Engineer: The target is a peptidase M23 domain-containing protein from Micrococcales, possibly a single domain of it: MRIPVRRLAAIAAAAALWAWPVAAPHPIARPYLAPAGPYGPGHRGIDIRAPAGAEVRAPADGVVHFAGVVVDRPVLSIDHGGGVLSSYEPVVTTLAEGDVVRRGQVIGTLAAGHCTAGTCLHFGVRVDGRYVSPLLFLGGQPRAVLLPP

The starting nanobody, numbered sequentially, is: QVQLVESGGGLVQPGGSLRLSCAASGFTFSPDYIAWFRQAPGKEREGVSWLYLDDGSTTYVDSVKDRFTISRHNANNTVYLQMNMLKPEDTAIYYCAALDLFAPGGGGKLYYYWGQGTQVTVSS

Folding the sequences together gives this model.
Amino acid sequence: MRIPVRRLAAIAAAAALWAWPVAAPHPIARPYLAPAGPYGPGHRGIDIRAPAGAEVRAPADGVVHFAGVVVDRPVLSIDHGGGVLSSYEPVVTTLAEGDVVRRGQVIGTLAAGHCTAGTCLHFGVRVDGRYVSPLLFLGGQPRAVLLPP
Amino acid sequence: QVQLVESGGGLVQPGGSLRLSCAASGFTFSPDYIAWFRQAPGKEREGVSWLYLDDGSTTYVDSVKDRFTISRHNANNTVYLQMNMLKPEDTAIYYCAALDLFAPGGGGKLYYYWGQGTQVTVSS
Repeated sequence: MRIPVRRLAAIAAAAALWAWPVAAPHPIARPYLAPAGPYGPGHRGIDIRAPAGAEVRAPADGVVHFAGVVVDRPVLSIDHGGGVLSSYEPVVTTLAEGDVVRRGQVIGTLAAGHCTAGTCLHFGVRVDGRYVSPLLFLGGQPRAVLLPP
Repeated sequence: QVQLVESGGGLVQPGGSLRLSCAASGFTFSPDYIAWFRQAPGKEREGVSWLYLDDGSTTYVDSVKDRFTISRHNANNTVYLQMNMLKPEDTAIYYCAALDLFAPGGGGKLYYYWGQGTQVTVSS
């Protein structure tokens, strides 16, 4: 079993607490597509359309895991605990590894260069080292009448 | 245990070509990049080429641009480096590396899993 049933249920509960990392409207330009294998084609996150310079905000509390340039892209990642990490590219930030961030806090600004048409934020989520759809975590706050998926 | 195994090195004359292979096994996660590095005698190991696995985009250092091509073969978990128009200054041990942006054990530094290397010698 790639992810235990109990951990999947915990992920679903945590996703109900996550905010979108860019302001609405935030259309998805490129959806998540699980890779067939470690080197396989796919999309290890979602591409969210937003203007260059848009504020990028933490979707949940956490600690900065990595902030720096990887190859030629500025990358930011946040450790949310419980084996859950998120990543943001291309995002220019003044934060450094070990910095504590809160849900909704501005963590950087979106740079150009990701989408072929316009500007996008690549937003990734890993659980215990494996990429999952970020949509498992994104959403509004839980409501009394919210039906489960 | 992650294992990366390079092959395809050898002796070649200037202007010649070689194709290096990097076969991967033992991954329990999806790496973010596969890369080729090289180390010439008496020099520091330097990056040569990167393949971003998520969208297939490639990056090269200027000294190999238009001569080297990184590519992948999904069915066998293998990445290649096609090296054309080889020069004596390309002589080095070539290493395959896998980059995990979220390396196990925390930290906050980039972590590369390394192969053992394959020798490329360009000499007349």

Analyst: Every structure and binding outcome here is a computational prediction, not a measurement.

Engineer: What happens with D to Y at position 55 and F to Q at position 102 of the binder?

Analyst: The mutant ranks about the same, so neither is kept. In CDR2, Y55 trades a salt bridge with target R73 for hydrogen bonds to a pocket of H43, D47, H114 and H122. In CDR3, Q102 loses phenylalanine's packing against target S77 and S87.

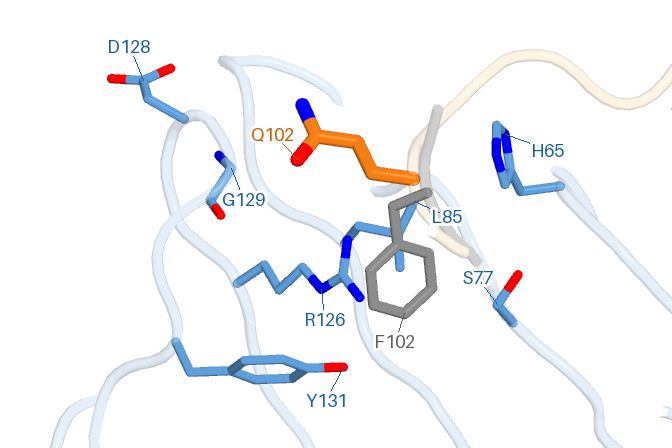
F to Q at position 102 near target S77, L85 and R126, with the old side chain gray, the new orange and target residues blue. In every panel, a dashed line is a polar contact in that particular model; the text follows the consensus of the predictions, so the two can differ.

Engineer: And G to Y at position 108, in CDR3?

Analyst: Predicted binding is weaker. Glycine grazes target H65, F66 and E97, while tyrosine only brushes F66, apparently adding bulk without useful packing.

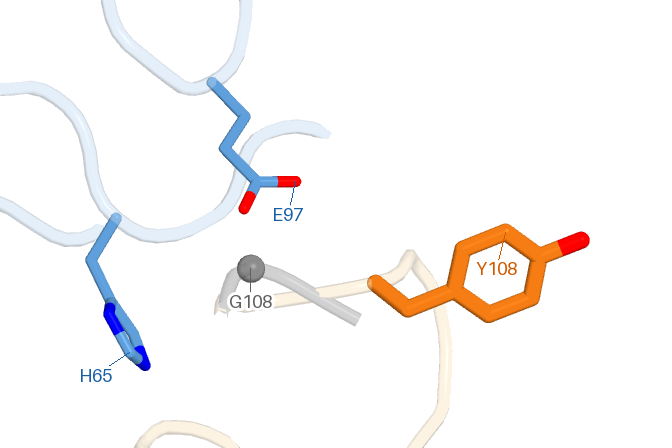
G to Y at position 108, beside target H65 and E97.

Engineer: How about S to R at position 30, L to R at 53, D to L at 54 and L to Q at 110?

Analyst: That ranks far worse, and the model cannot place the binder reliably. In the parent sequence, L53 rests on target Y39, D54 pairs with target R44, and L110 covers target F66 and V70. Losing that hydrophobic and charge matching may be responsible.

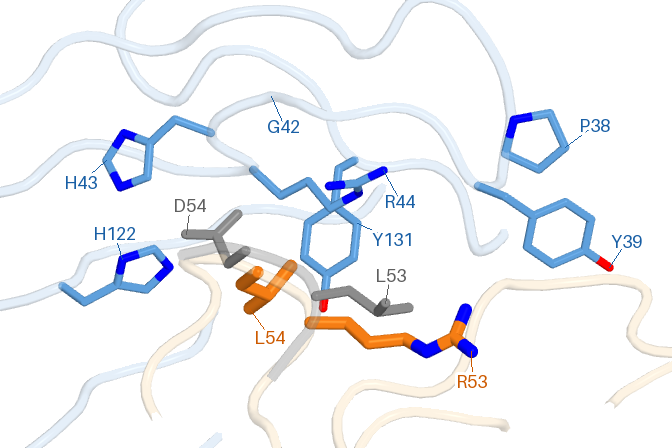
D to L at position 54 and L to R at 53, near target Y39, H43 and R44.

Engineer: What about Y to E at position 52, T to V at 59, L to M at 99 and L to D at 101?

Analyst: It is far less likely to bind, by the model, and its placement is uncertain. Binder Y52 originally hydrogen-bonds to target E89, and L101 lies against target V70. Acids may suit neither neighbor, though no substitution is isolated.

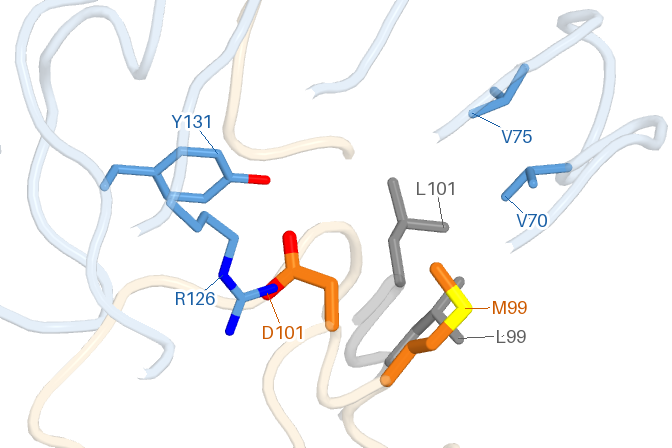
L to D at position 101 and L to M at 99, overlaid on the parent's pose near target V70 and R126.

Engineer: What does D to Y at position 55 do alone?

Analyst: Predicted binding is essentially unchanged. Tyrosine hydrogen-bonds to target H43, D47 and H114, but binder positions 55 and 57 both release target R73. The gains and losses may cancel.

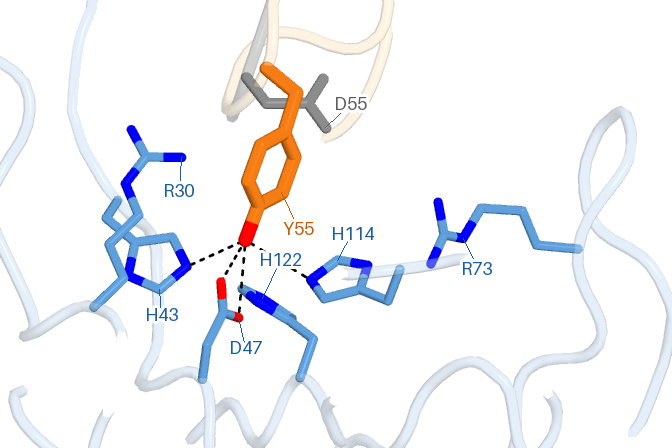
D to Y at position 55, among target H43, D47, R73 and H114.

Engineer: And W to Y at position 50 with Y to T at 52, both in CDR2?

Analyst: They come out behind in the prediction. Y50 adds a hydrogen bond to target R73, but the short T52 scarcely reaches target R73 or E89. Binder D55 also loses its salt bridge and F102 some packing, so the cost may be indirect.

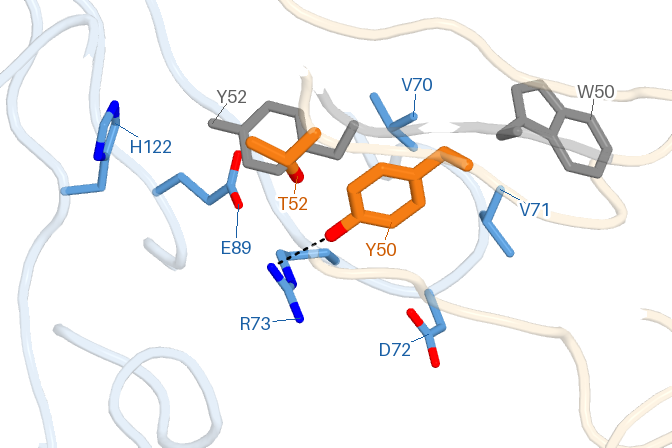
W to Y at position 50 and Y to T at 52, near target V71, R73 and E89.

Engineer: How does D to T at position 54 fare?

Analyst: It ranks about level. The salt bridge to target R44 goes, but threonine bonds to that residue backbone to backbone and touches target H122, suggesting the charge is dispensable.

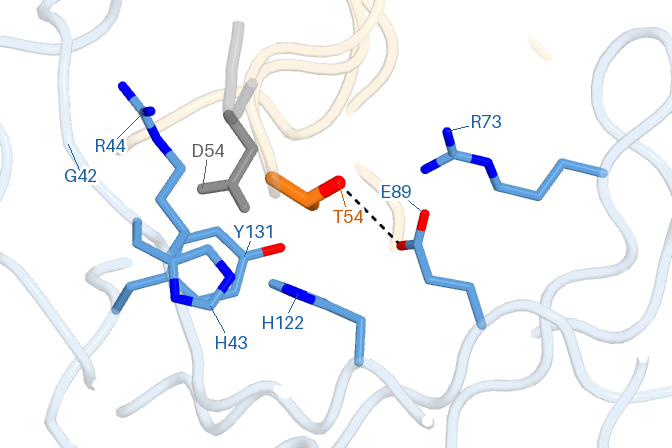
D to T at position 54, near target H43, R44 and H122.

Engineer: Take F to Y at position 29, W to F at 50, Y to F at 52 and F to Y at 102.

Analyst: This mutant is predicted to bind more weakly. Y102 adds a hydrogen bond to target S87, while F52 lacks the hydroxyl that bonds to target E89. F50 still meets target V71 and Y29 reaches target D128 and G129, but neighboring CDR1 contacts disappear. No single cause stands out.

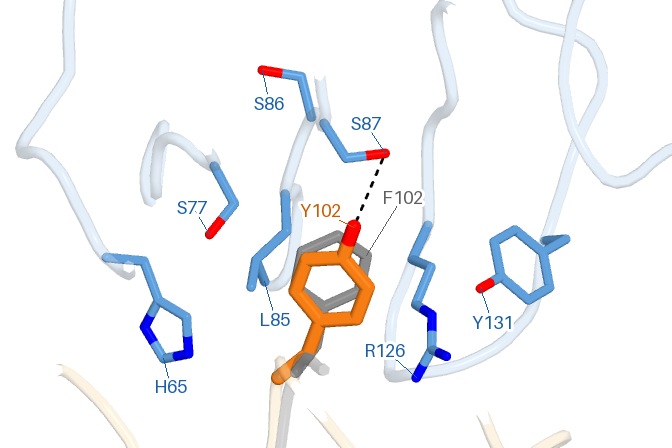
F to Y at position 102, near target L85, S87 and R126.

Engineer: What of D to S at position 55 with L to P at 110?

Analyst: The pair ranks better, and this mutant becomes the parent sequence. S55 gives up the bridge to target R73, while P110 keeps leucine's contacts with target F66 and V70. Nearby, binder G107 bonds to target H65 and K109 pairs with target E97. Proline may steady CDR3, but the credit cannot be divided.

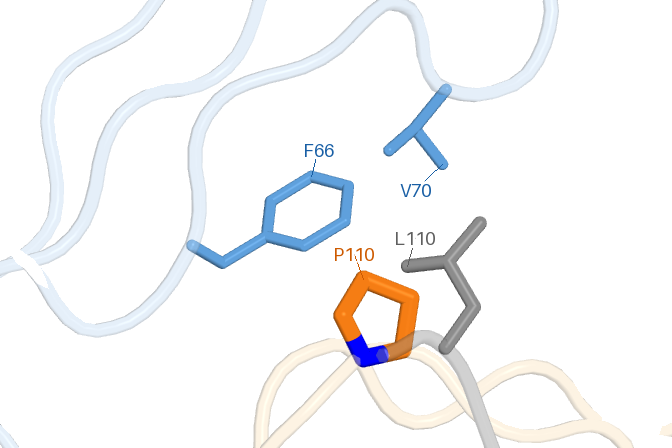
L to P at position 110, beside target F66 and V70.

Engineer: From there, S to Y at position 55?

Analyst: The prediction is roughly a tie, so serine stays. Where serine only skims target R30, tyrosine packs there and hydrogen-bonds to target H43, D47 and H114. The contacts don't explain the lack of gain.

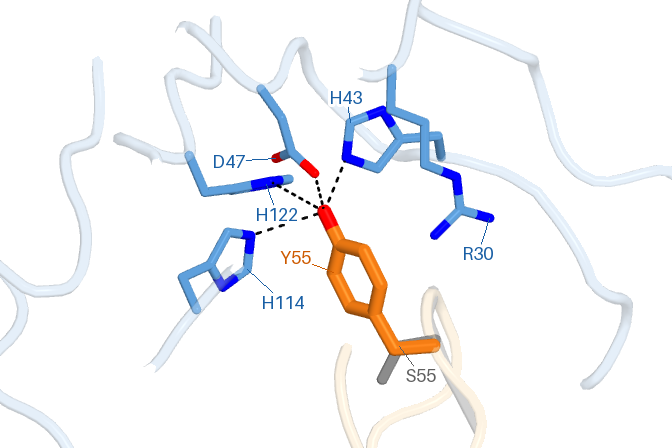
S to Y at position 55, among target R30, H43, D47 and H114.

Engineer: And F to Y at position 27, in CDR1?

Analyst: It ranks about the same and is not kept. The ring still lies against target P38, though no longer Y39.

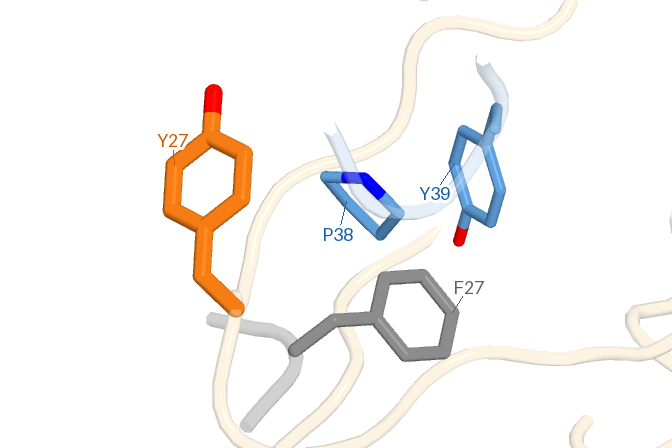
F to Y at position 27, beside target P38 and Y39.

Engineer: How about I to Y at position 34, D to Q at 100, G to R at 108 and Y to F at 112?

Analyst: Predicted binding is far weaker, and the binder shifts. Neutral Q100 loses the salt bridge to target R126, and the bulkier Y34 hardly meets target Y39, where isoleucine packs. Either loss could matter. R108 retains a backbone bond to target H65, and position 112 still has no stable contact.

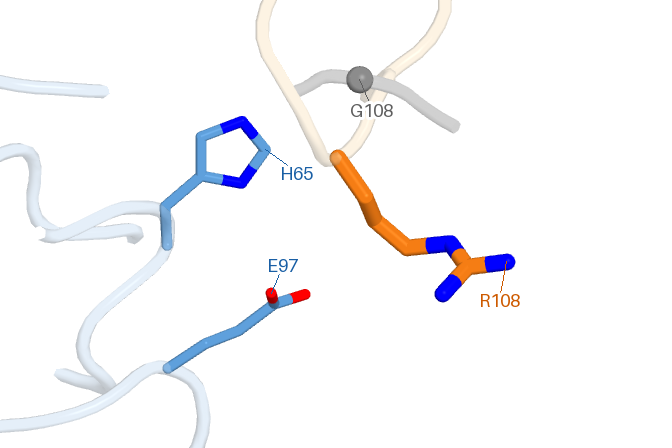
G to R at position 108 near target H65 and E97, with the parent overlaid on the new pose.

Engineer: What about F to Y at position 27, I to M at 34, S to Y at 55 and G to Y at 108?

Analyst: This mutant is predicted to bind more tightly and becomes the parent sequence. Y27 and M34 preserve packing against target Y39, Y55 hydrogen-bonds throughout the histidine pocket, and Y108 adds packing against target H65. None of these tyrosines helps singly in earlier mutants, so the gain may come from methionine or the combination.

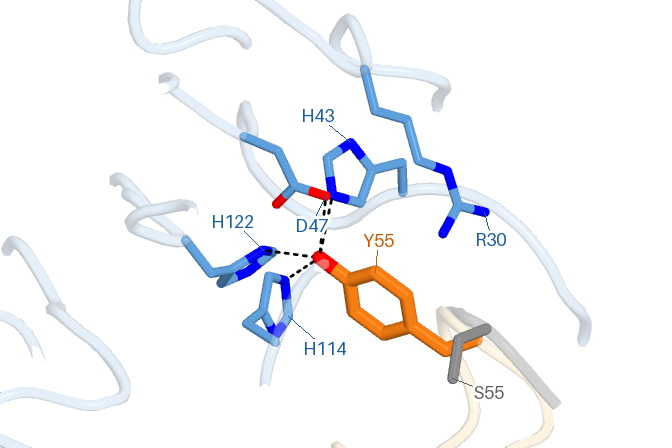
S to Y at position 55, among target H43, D47, H114 and H122.

Engineer: Then Y to E at position 27, S to A at 30, W to S at 50 and Y to G at 55?

Analyst: It falls far behind in the prediction, with an altered pose. E27 loses the ring's packing against target P38 and Y39, A30 loses serine's hydrogen bonds to target P38 and R44, and G55 vacates the pocket. S50 still touches target V71. The losses probably add up.

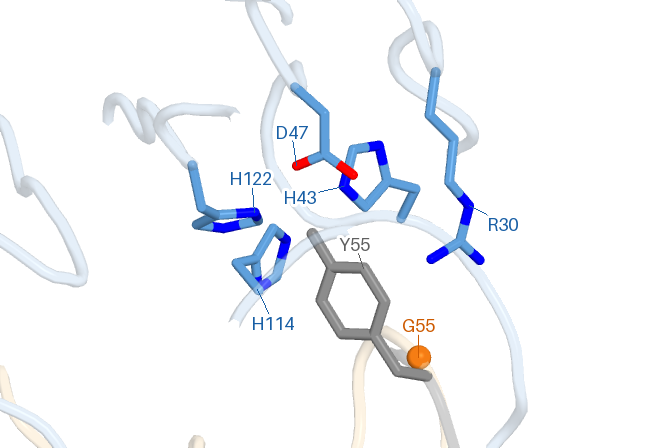
Y to G at position 55, near target R30, H43, D47 and H114.

Engineer: And restoring starting residues, Y to F at position 27 and Y to D at 55?

Analyst: That ranks worse. F27 holds target Y39 but not P38, and D55 leaves the pocket without recovering its bridge to target R73. At least one of these tyrosines seems useful in this background.

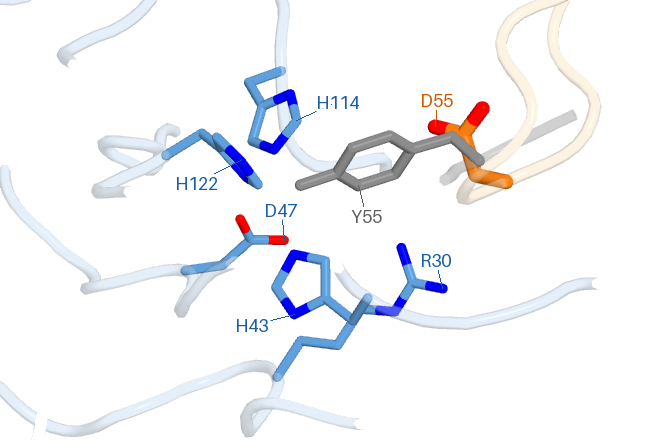
Y to D at position 55, near target H43, D47 and H114.

Engineer: What does Y to S at position 52 do?

Analyst: Predicted binding is stronger, making this the parent sequence. Serine gives up tyrosine's contacts with target R73, H114 and E89 and forms no lasting ones, while binder P104 and K109 gain packing against target G129 and F66. A smaller residue may let the loops settle, but the local contacts don't explain it.

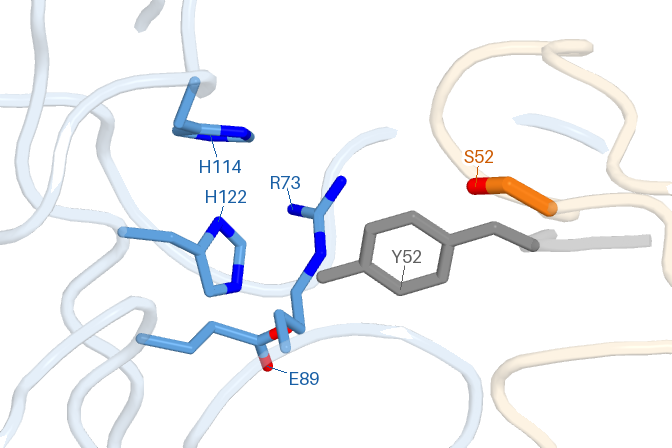
Y to S at position 52, near target R73, E89 and H114.

Engineer: How about P to I at position 31 with Y to D at 55?

Analyst: It comes out about even in the prediction and is not kept. D55 again loses the pocket, while I31 keeps packing against target Y39 and gains a backbone bond to target P38. That bond and new ones from binder G26 and L53 may compensate.

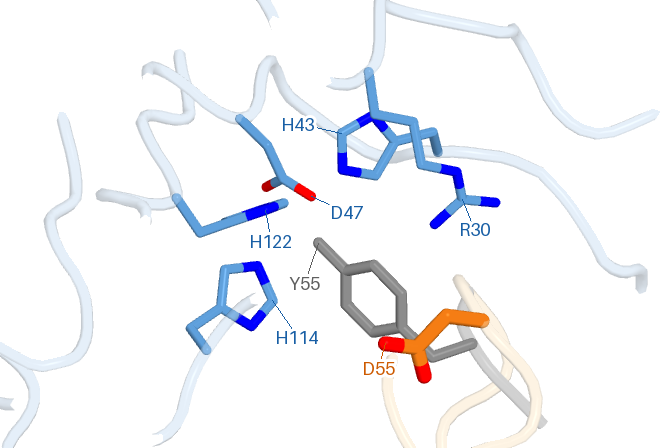
Y to D at position 55, beside target R30, H43 and H122.

Engineer: And S to R at position 30 with L to G at 101?

Analyst: The mutant ranks far worse. Binder R30 touches target P35 but loses serine's bonds to target P38 and R44. G101 swaps hydrophobic contact with target V70 for a backbone bond to target R126, and may loosen CDR3. Either substitution could be responsible.

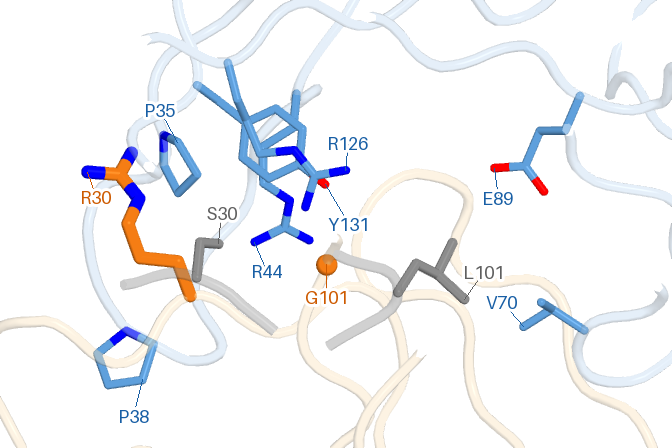
S to R at position 30 and L to G at 101, near target P35, R44, V70 and R126.

Engineer: Which design is best overall?

Analyst: The parent sequence carrying Y27, M34, S52, Y55, Y108 and P110, which ranks far better than the start and has a confidently predicted interface: QVQLVESGGGLVQPGGSLRLSCAASGYTFSPDYMAWFRQAPGKEREGVSWLSLDYGSTTYVDSVKDRFTISRHNANNTVYLQMNMLKPEDTAIYYCAALDLFAPGGGYKPYYYWGQGTQVTVSS

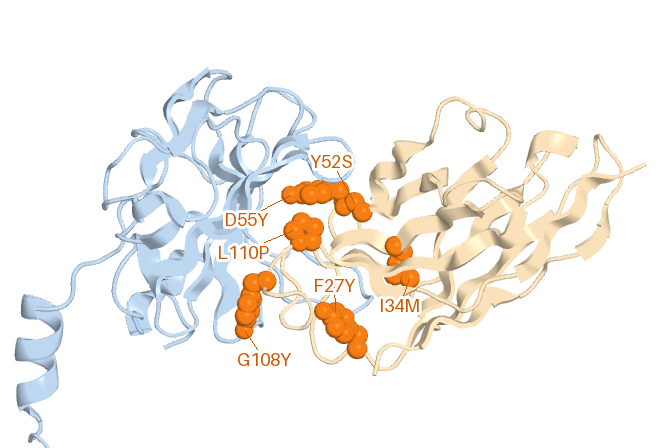
The final complex, with the target pale blue, the binder pale orange and substituted side chains as orange spheres.

Engineer: What does this target want from a binder?

Analyst: The predictions favor aromatic or hydrophobic residues at binder positions 27, 31, 34 and 53 around target Y39, with a small hydrogen-bonding residue at 30. They also favor nonpolar cover from binder W50, L101, F102 and P110 over target F66, V70, V71 and L85. Binder D54, D100 and K109 pair with target R44, R126 and E97, though threonine serves at 54. Serine is preferred to tyrosine at 52 in the final background, while tyrosines at 55 and 108 feature in a gain only in combination.

The predictions disfavor mutants that put charges on hydrophobic contacts, place arginine at 30, strip several aromatic rings or remove the acid at 100, though each of those warnings comes from combined substitutions.